Side-chain replacements in a minibinder against 7,8-dihydroneopterin aldolase

The target, 7,8-dihydroneopterin aldolase from Halanaerobium: MKNSIALNEMIFYAYHGVRECEKEQGQRFILNFKAEVDFEAAAVNDDLNKTVSYSEVYKVIRKIVEGNKYDLLESLAYKIICDLFTEFSLLDEIEIEVKKPMVPIPGILSSASVKMSRRRTEVEQNA

The starting 69-residue minibinder: GSLTKEERKEAERVLRFYVDKAFKEAAKYGMTLEEYVAQAAFIVSYYYEDGKYADEVIELGLKLLKERQ

In silico complex, binder last:
Amino acid sequence: MKNSIALNEMIFYAYHGVRECEKEQGQRFILNFKAEVDFEAAAVNDDLNKTVSYSEVYKVIRKIVEGNKYDLLESLAYKIICDLFTEFSLLDEIEIEVKKPMVPIPGILSSASVKMSRRRTEVEQNA
Amino acid sequence: GSLTKEERKEAERVLRFYVDKAFKEAAKYGMTLEEYVAQAAFIVSYYYEDGKYADEVIELGLKLLKERQ
């Protein structure tokens, strides 16, 4: 991914998960977003219309994370990727990581996470 | 009932880690130390009969937090 924009360590409260405690009580999720964007023209001409607004990307991500209740973090990541490709035509490749900082495992670990990456062509061919 | 001795030892090890983690990041998540540790303990408790002993695990976590303060 050569030219990219990123939103790092976004924190949301949401109700994703297979366990009843996760569905009823909710928890914090940490998301990382990175996407390939060809913003050469925007950079050369100082033209905000030739790039992708990270504030608008954030709003789309928040709506999906807070407005849904998925069993699988894979499904959440997939929905985010698909909707971002739909909303932002300049995105060529998207990577999403969804992290759970607290896990119902009797072990010591900092987090559990799912990371998913797709090129636009991979998603549009399977639509 | 309650956790077995072995389960309590296991939970205590995990909760000490979350107490340390709370000092590092509770404020980042907009939480007090107590809120962070209580939430972590509640989530951990679901490993033990789906949270049947959640009150015991939460009490243990908050006790460990007090010991660190």

The site centred on a largely nonpolar target loop running from P101 to S110. Beside it lay strand residues E9, I11, R28 and I30, and a stretch from R19 to Q25. The binder's first helix lay along the loop and reached the strands, while its second covered target M102 to P106 and extended toward C21 and Q25. All structures and binding outcomes here were predicted by a model, and none was measured. Each design was compared with the parent sequence, meaning the best one up to that point.

1. The first design combined Y18->W and F42->S. Binder Y18 had rested against target M102 and hydrogen-bonded to the backbone of V103, while binder F42 had leaned on target Q25. The calculation strongly disfavored the pair and could not place the binder with confidence. Tryptophan lacks the tyrosine hydroxyl and serine offers little packing surface, so either could have been responsible.

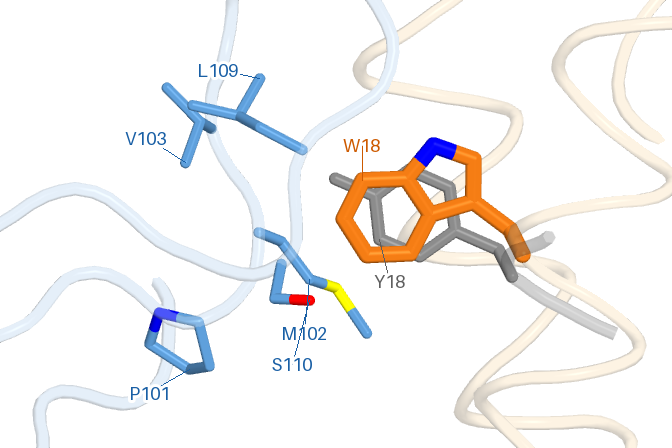
Y18->W beside target P101, M102, V103, L109 and S110, with the old side chain gray, the new one orange and target residues blue. The close-ups each come from a single predicted structure, whose polar contacts are dashed; a bond that most other predictions lack is treated as absent in the text.

2. Y18->F removed the hydroxyl facing the backbone of target V103, and Q39->A trimmed a side chain that had touched target M102. This design ranked worse than the parent sequence, and no reliable complex emerged. Both changes at position 18 were consistent with a useful hydrogen bond there, though neither was made alone.

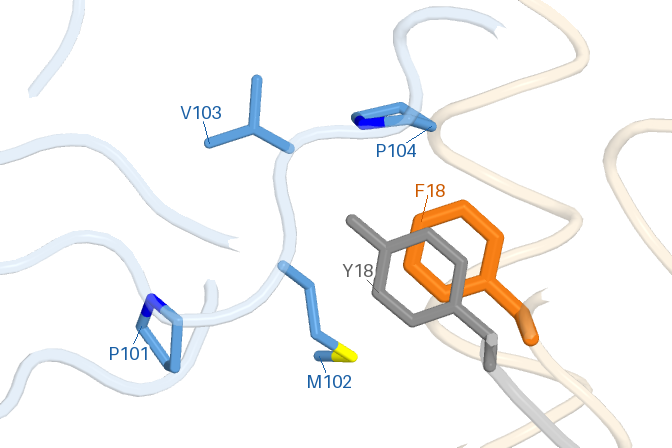
Y18->F with target P101 through P104.

3. Binder Y36 had contacted target M102, and binder D50 had formed a salt bridge with target R19. With Y36->F and D50->Q, the design was much less likely to bind, by the model. Its placement was uncertain. Losing the charge opposite the arginine was a plausible cost, but the missing hydroxyl may also have mattered.

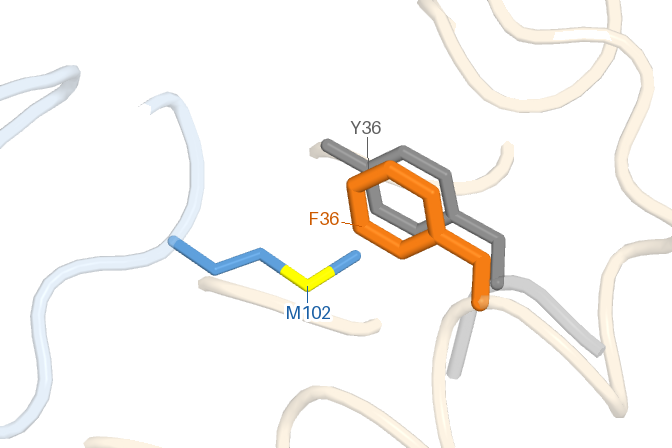
Y36->F next to target M102.

4. Q39->N shortened an amide side chain lying on target M102, while D50->K reversed the charge paired with target R19. The design came out behind in the prediction, without a well-defined binding mode. Lysine might have repelled the arginine, although charge alone could not explain why this loss was milder than that of design 3.

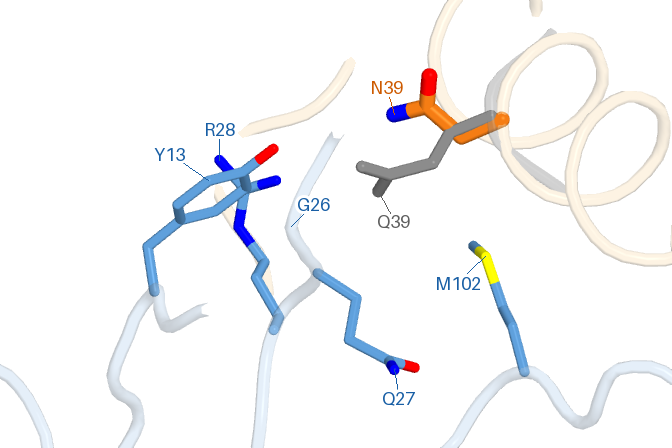
Q39->N among target Y13, G26, Q27, R28 and M102.

5. Next came K28->R and M31->I. Binder K28 had paired with target E9 and lain against I11, and binder M31 had rested on target R28. This design was expected to be a much stronger binder and became the parent sequence. The new arginine kept both of the lysine's contacts, while I31 only grazed target R28. A flat guanidinium group may have paired better with the glutamate, or isoleucine may have steadied the binder's loop, but the contacts did not show which helped.

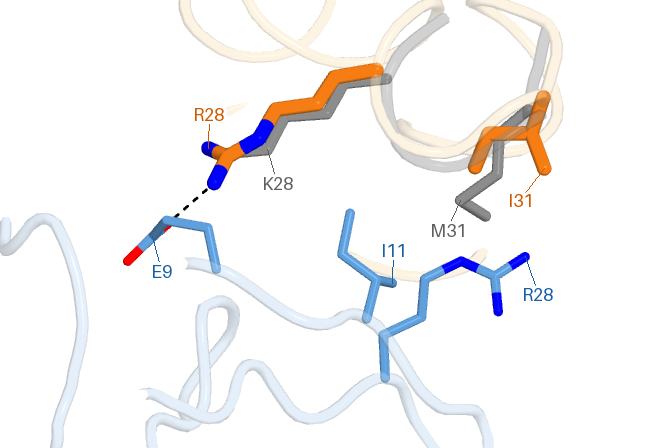
K28->R and M31->I with target E9, I11 and R28.

6. A40->T and V44->L enlarged two residues of the second helix. A40 had sat against target M102, and V44 had scarcely reached target V103 and P104. The result ranked far worse. Both new side chains met target P104, but binder I43 lost target M102 and V103, and binder Q39 also lost M102. Despite some gains elsewhere, the added bulk probably disturbed a close fit over the loop.

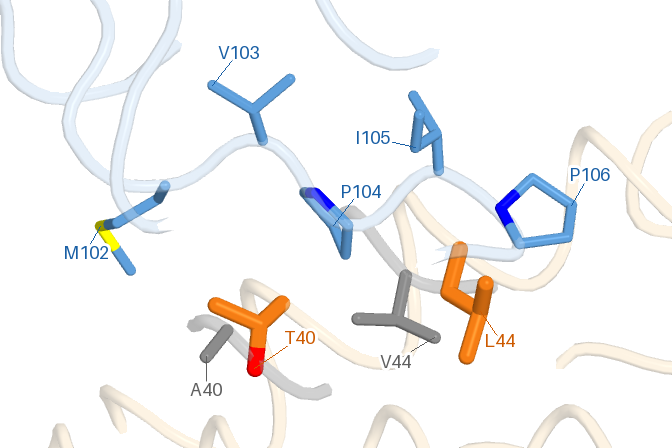
V44->L and A40->T along target M102 through P106.

7. E10->D and I43->V each removed one carbon, from binder residues that had touched target P106 and target M102 to P104, respectively. The prediction put this design far behind the parent sequence. D10 now hardly reached P106, whereas V43 kept all three partners. Shorter reach at position 10 or looser packing at 43 could have accounted for the loss.

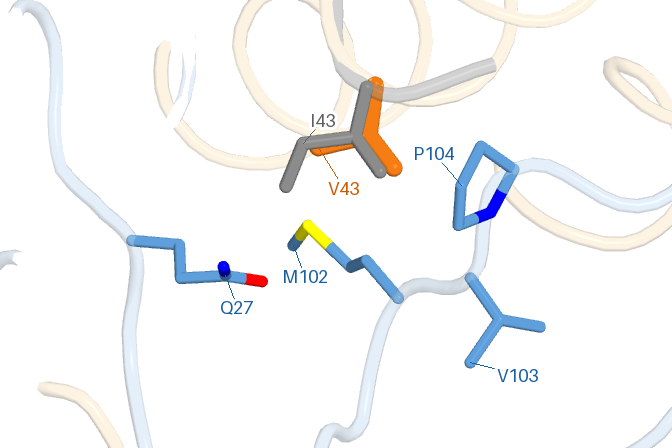
I43->V with target Q27, M102, V103 and P104.

8. V14->H replaced a small nonpolar residue lying on target P106 and G107, and D50->E lengthened the acid paired with target R19. The combination was heavily disfavored by the calculation. The salt bridge survived, and H14 added contact with target I108 and a hydrogen bond to the G107 backbone. However, binder E10 left target P106 and binder I43 left target M102 and V103, suggesting that new contacts came at the expense of central packing.

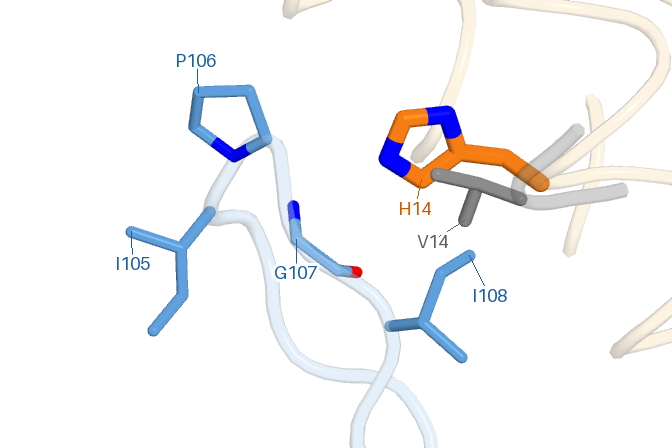
V14->H beside target I105 through I108.

9. Binder Q39 had lain on target M102 and binder Y47 on target P106 before the replacements Q39->V and Y47->S. By the model, binding became much less likely, and the binder had no dependable position. Aromatic rings stack well on proline, so serine may have given up useful packing, though valine's share was unknown.

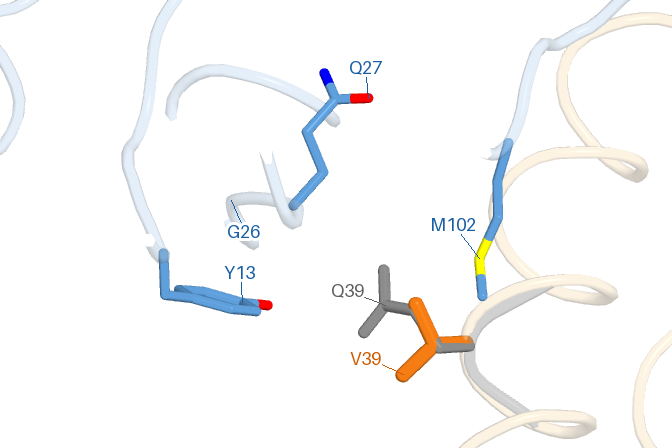
Q39->V, overlaid on the parent's pose, with target Y13, G26, Q27 and M102.

10. F17->H altered a ring that had covered target I108 and L109, and I31->V shortened a residue just brushing target R28. The design was expected to be a weaker binder. H17 kept I108 but exchanged its packing on L109 for a hydrogen bond to that residue's backbone, and V31 remained marginal. A polar ring probably suited this greasy patch less well.

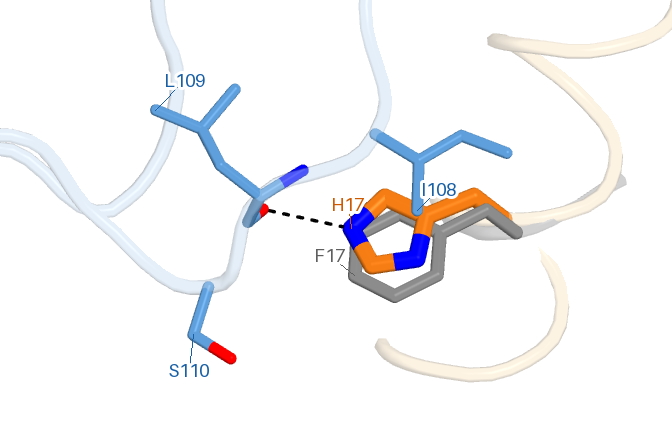
F17->H against target I108, L109 and S110.

11. Two lysines entered through R13->K and Q39->K. Binder R13 had skimmed target P106 and I108, and binder Q39 had contacted target M102. This design came out far behind in the prediction. K13 grazed only I108, while K39 kept M102 and gained a hydrogen bond to target Y13. These contacts offered no clear explanation for the drop.

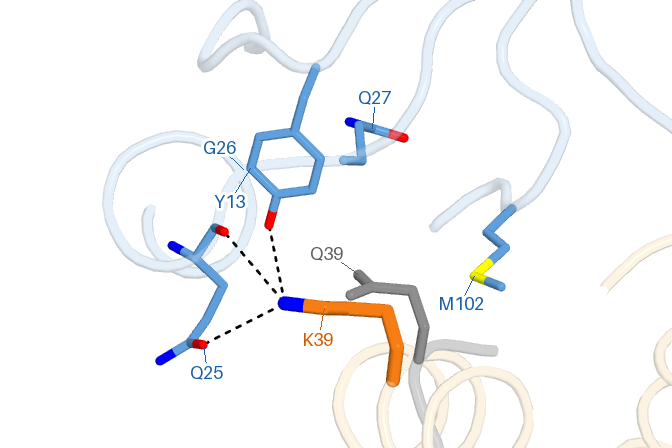
Q39->K among target Y13, Q25, G26, Q27 and M102.

12. V14->I and I43->F added nonpolar bulk where binder V14 had met target P106 and G107 and binder I43 had covered target M102 to P104. The design ranked about level with the parent sequence, which was retained. F43 lost V103 but reached target C21, E22, Q25 and Q27. Meanwhile I14 lost G107, binder E10 lost P106, and binder Y46 lost packing on target R19 and P104. Gains and losses may have cancelled.

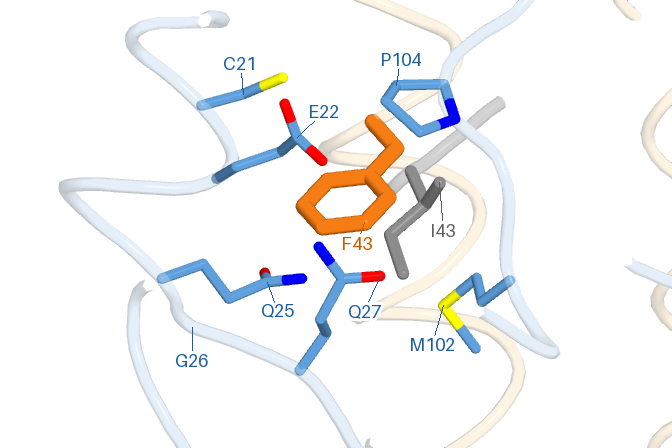
I43->F with target C21, E22, Q25, Q27, M102 and P104.

13. I31->V, at the fringe of target R28, was paired with F42->Y, whose original ring had rested on target Q25. The calculation disfavored this design. Y42 added target C21 and V31 stayed peripheral, but binder Y46 slipped off target P104. Design 10 shared both the valine and that lost contact, hinting that position 31 mattered despite touching so little.

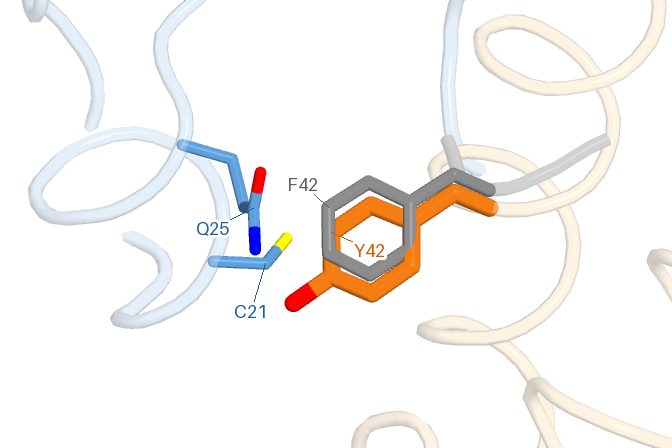
F42->Y beside target C21 and Q25.

14. Q39->V, opposite target M102, was combined with Y46->L. In the parent sequence, Y46 had touched target R19, C21, E22 and P104 and made a backbone hydrogen bond with R19. A much weaker binder was expected, and the model settled on no convincing complex. Valine, also present in design 9, is a poor helix former and might have contributed, but this pair could not separate the two effects.

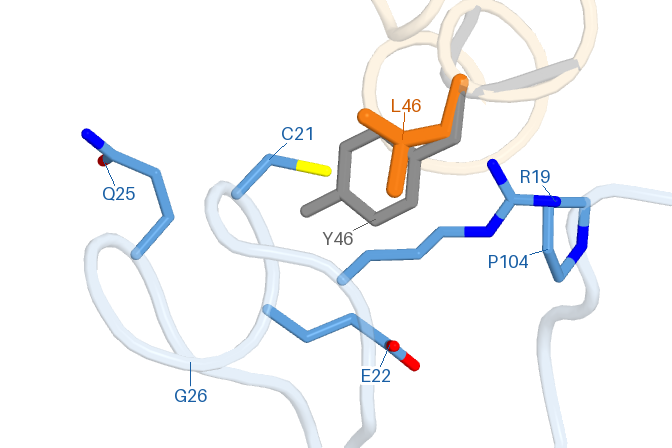
Y46->L, overlaid on the parent's pose, with target R19, C21, E22 and P104.

15. The same positions received Q39->N, facing target M102, and Y46->H, where tyrosine had spanned target R19, C21, E22 and P104. This design ranked far worse than the parent sequence. N39 still met M102, but H46 held only C21. The smaller polar ring may have covered this patch poorly, and asparagine may have weakened the helix.

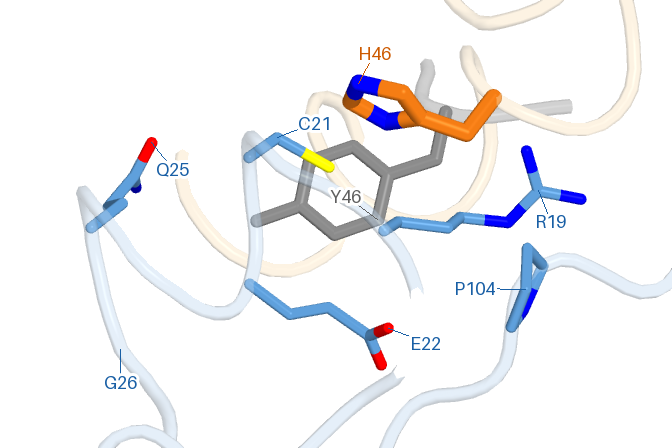
Y46->H near target R19, C21, E22 and P104.

16. F42->Y and Y46->L were then made together, changing the ring on target Q25 and the ring on target R19, C21, E22 and P104. The design came out ahead in the prediction, and both replacements were carried forward. Y42 kept Q25, while L46 touched just R19 and C21, so more extensive contact was not the explanation. Each replacement had earlier appeared in a losing pair. Either their partners, I31->V and Q39->V, had caused those losses, or these two residues, a helical turn apart, fitted best together.

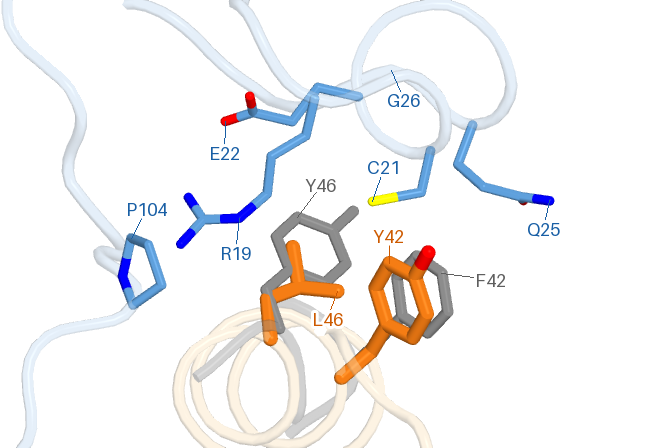
Y46->L and F42->Y with target R19, C21, E22, Q25 and P104.

17. I43->F enlarged the residue over target M102 to P104, and L46->Y restored tyrosine where leucine had met target R19 and C21. The model judged this design far less likely to bind. F43 spread toward target C21 and Q25 as in design 12, Y46 touched only C21, and binder E10 and V14 lost their hold on the target loop. Three neighbouring rings at 42, 43 and 46 may have shifted the binder, although design 12 had tolerated a similar cluster with F42 and I14.

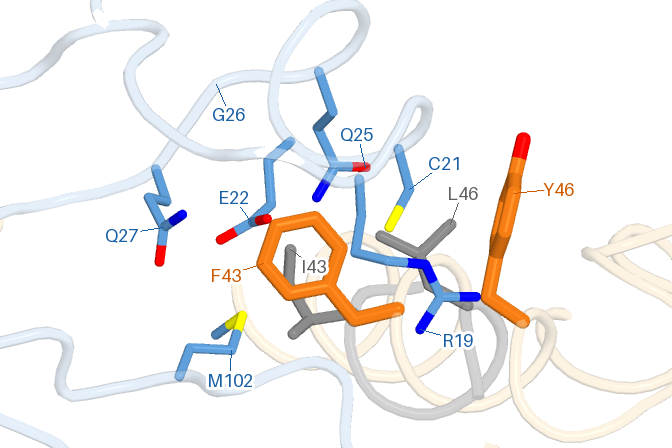
I43->F and L46->Y among target R19, C21, E22, Q25, Q27 and M102.

18. Y29->Q removed a ring that had lain across target I11 and R28, and Q39->S shortened the side chain on target M102. The pair was strongly disfavored by the calculation. Both positions kept those partners, and Q29 even hydrogen-bonded to target R28, but the binder's own R28 lost its salt bridge to target E9. The tyrosine may have helped hold this end of the helix in register.

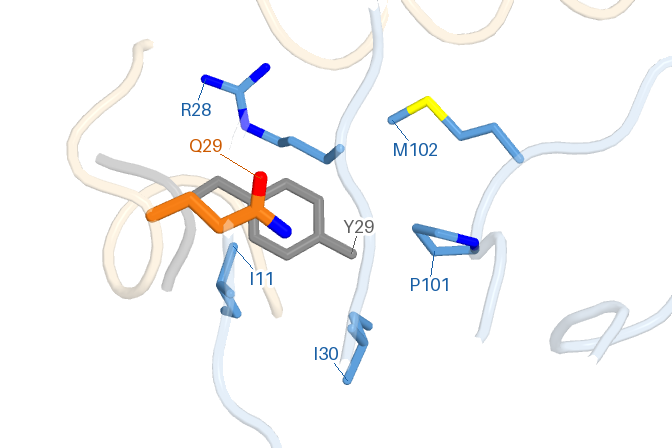
Y29->Q with target I11, R28, I30, P101 and M102.

19. R28->K put lysine back at the binder position engaging target E9 and I11, and Y36->F took the hydroxyl from a ring on target M102. The design ranked far worse, with no trustworthy placement. That fitted a benefit from arginine in design 5, but Y36->F had also accompanied a large loss in design 3, so either could have been the cause.

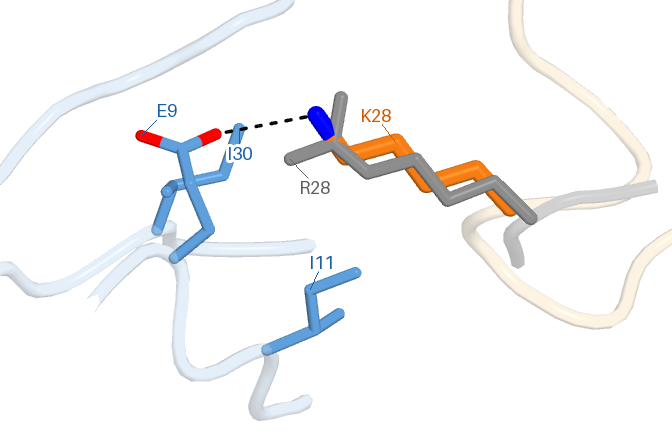
R28->K beside target E9, I11 and I30.

Design 16 was the best overall, carrying K28->R, M31->I, F42->Y and Y46->L. It ranked far better than the start, and its interface was predicted with confidence.

Its sequence: GSLTKEERKEAERVLRFYVDKAFKEAARYGITLEEYVAQAAYIVSLYYEDGKYADEVIELGLKLLKERQ

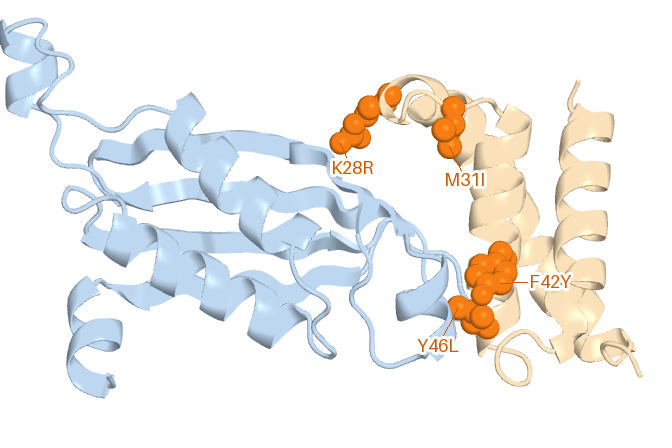
The whole final complex, with the target pale blue, the binder pale orange and the side chains that differ from the start as orange spheres.

Because replacements always came in pairs, preferences at single positions remained inferences. On the target's P101 to S110 loop, the predictions favored a close, mostly nonpolar fit: aromatic binder residues at 17, 18, 36 and 47, compact ones at 14, 40 and 44, and isoleucine at 43. Binder Y18 and K21 supplied hydrogen bonds to the loop's backbone, and binder E10 reached target P106. Glutamine seemed worth keeping at binder position 39, since every design that changed it fell behind.

Around the loop, the predictions favored binder arginine 28 opposite target E9 and aspartate 50 opposite target R19, with binder Y29 over the strands and I31 nearby. Binder Y42 and L46 were the preferred pair against target Q25, C21 and R19. The calculation disfavored designs that added bulk at binder 40 and 44, stripped the hydroxyl from 18 or 36, removed the charge at 50, or exchanged interface rings for smaller polar groups. Extra hydrogen bonds were a poor guide, as several designs gained one and still ranked worse.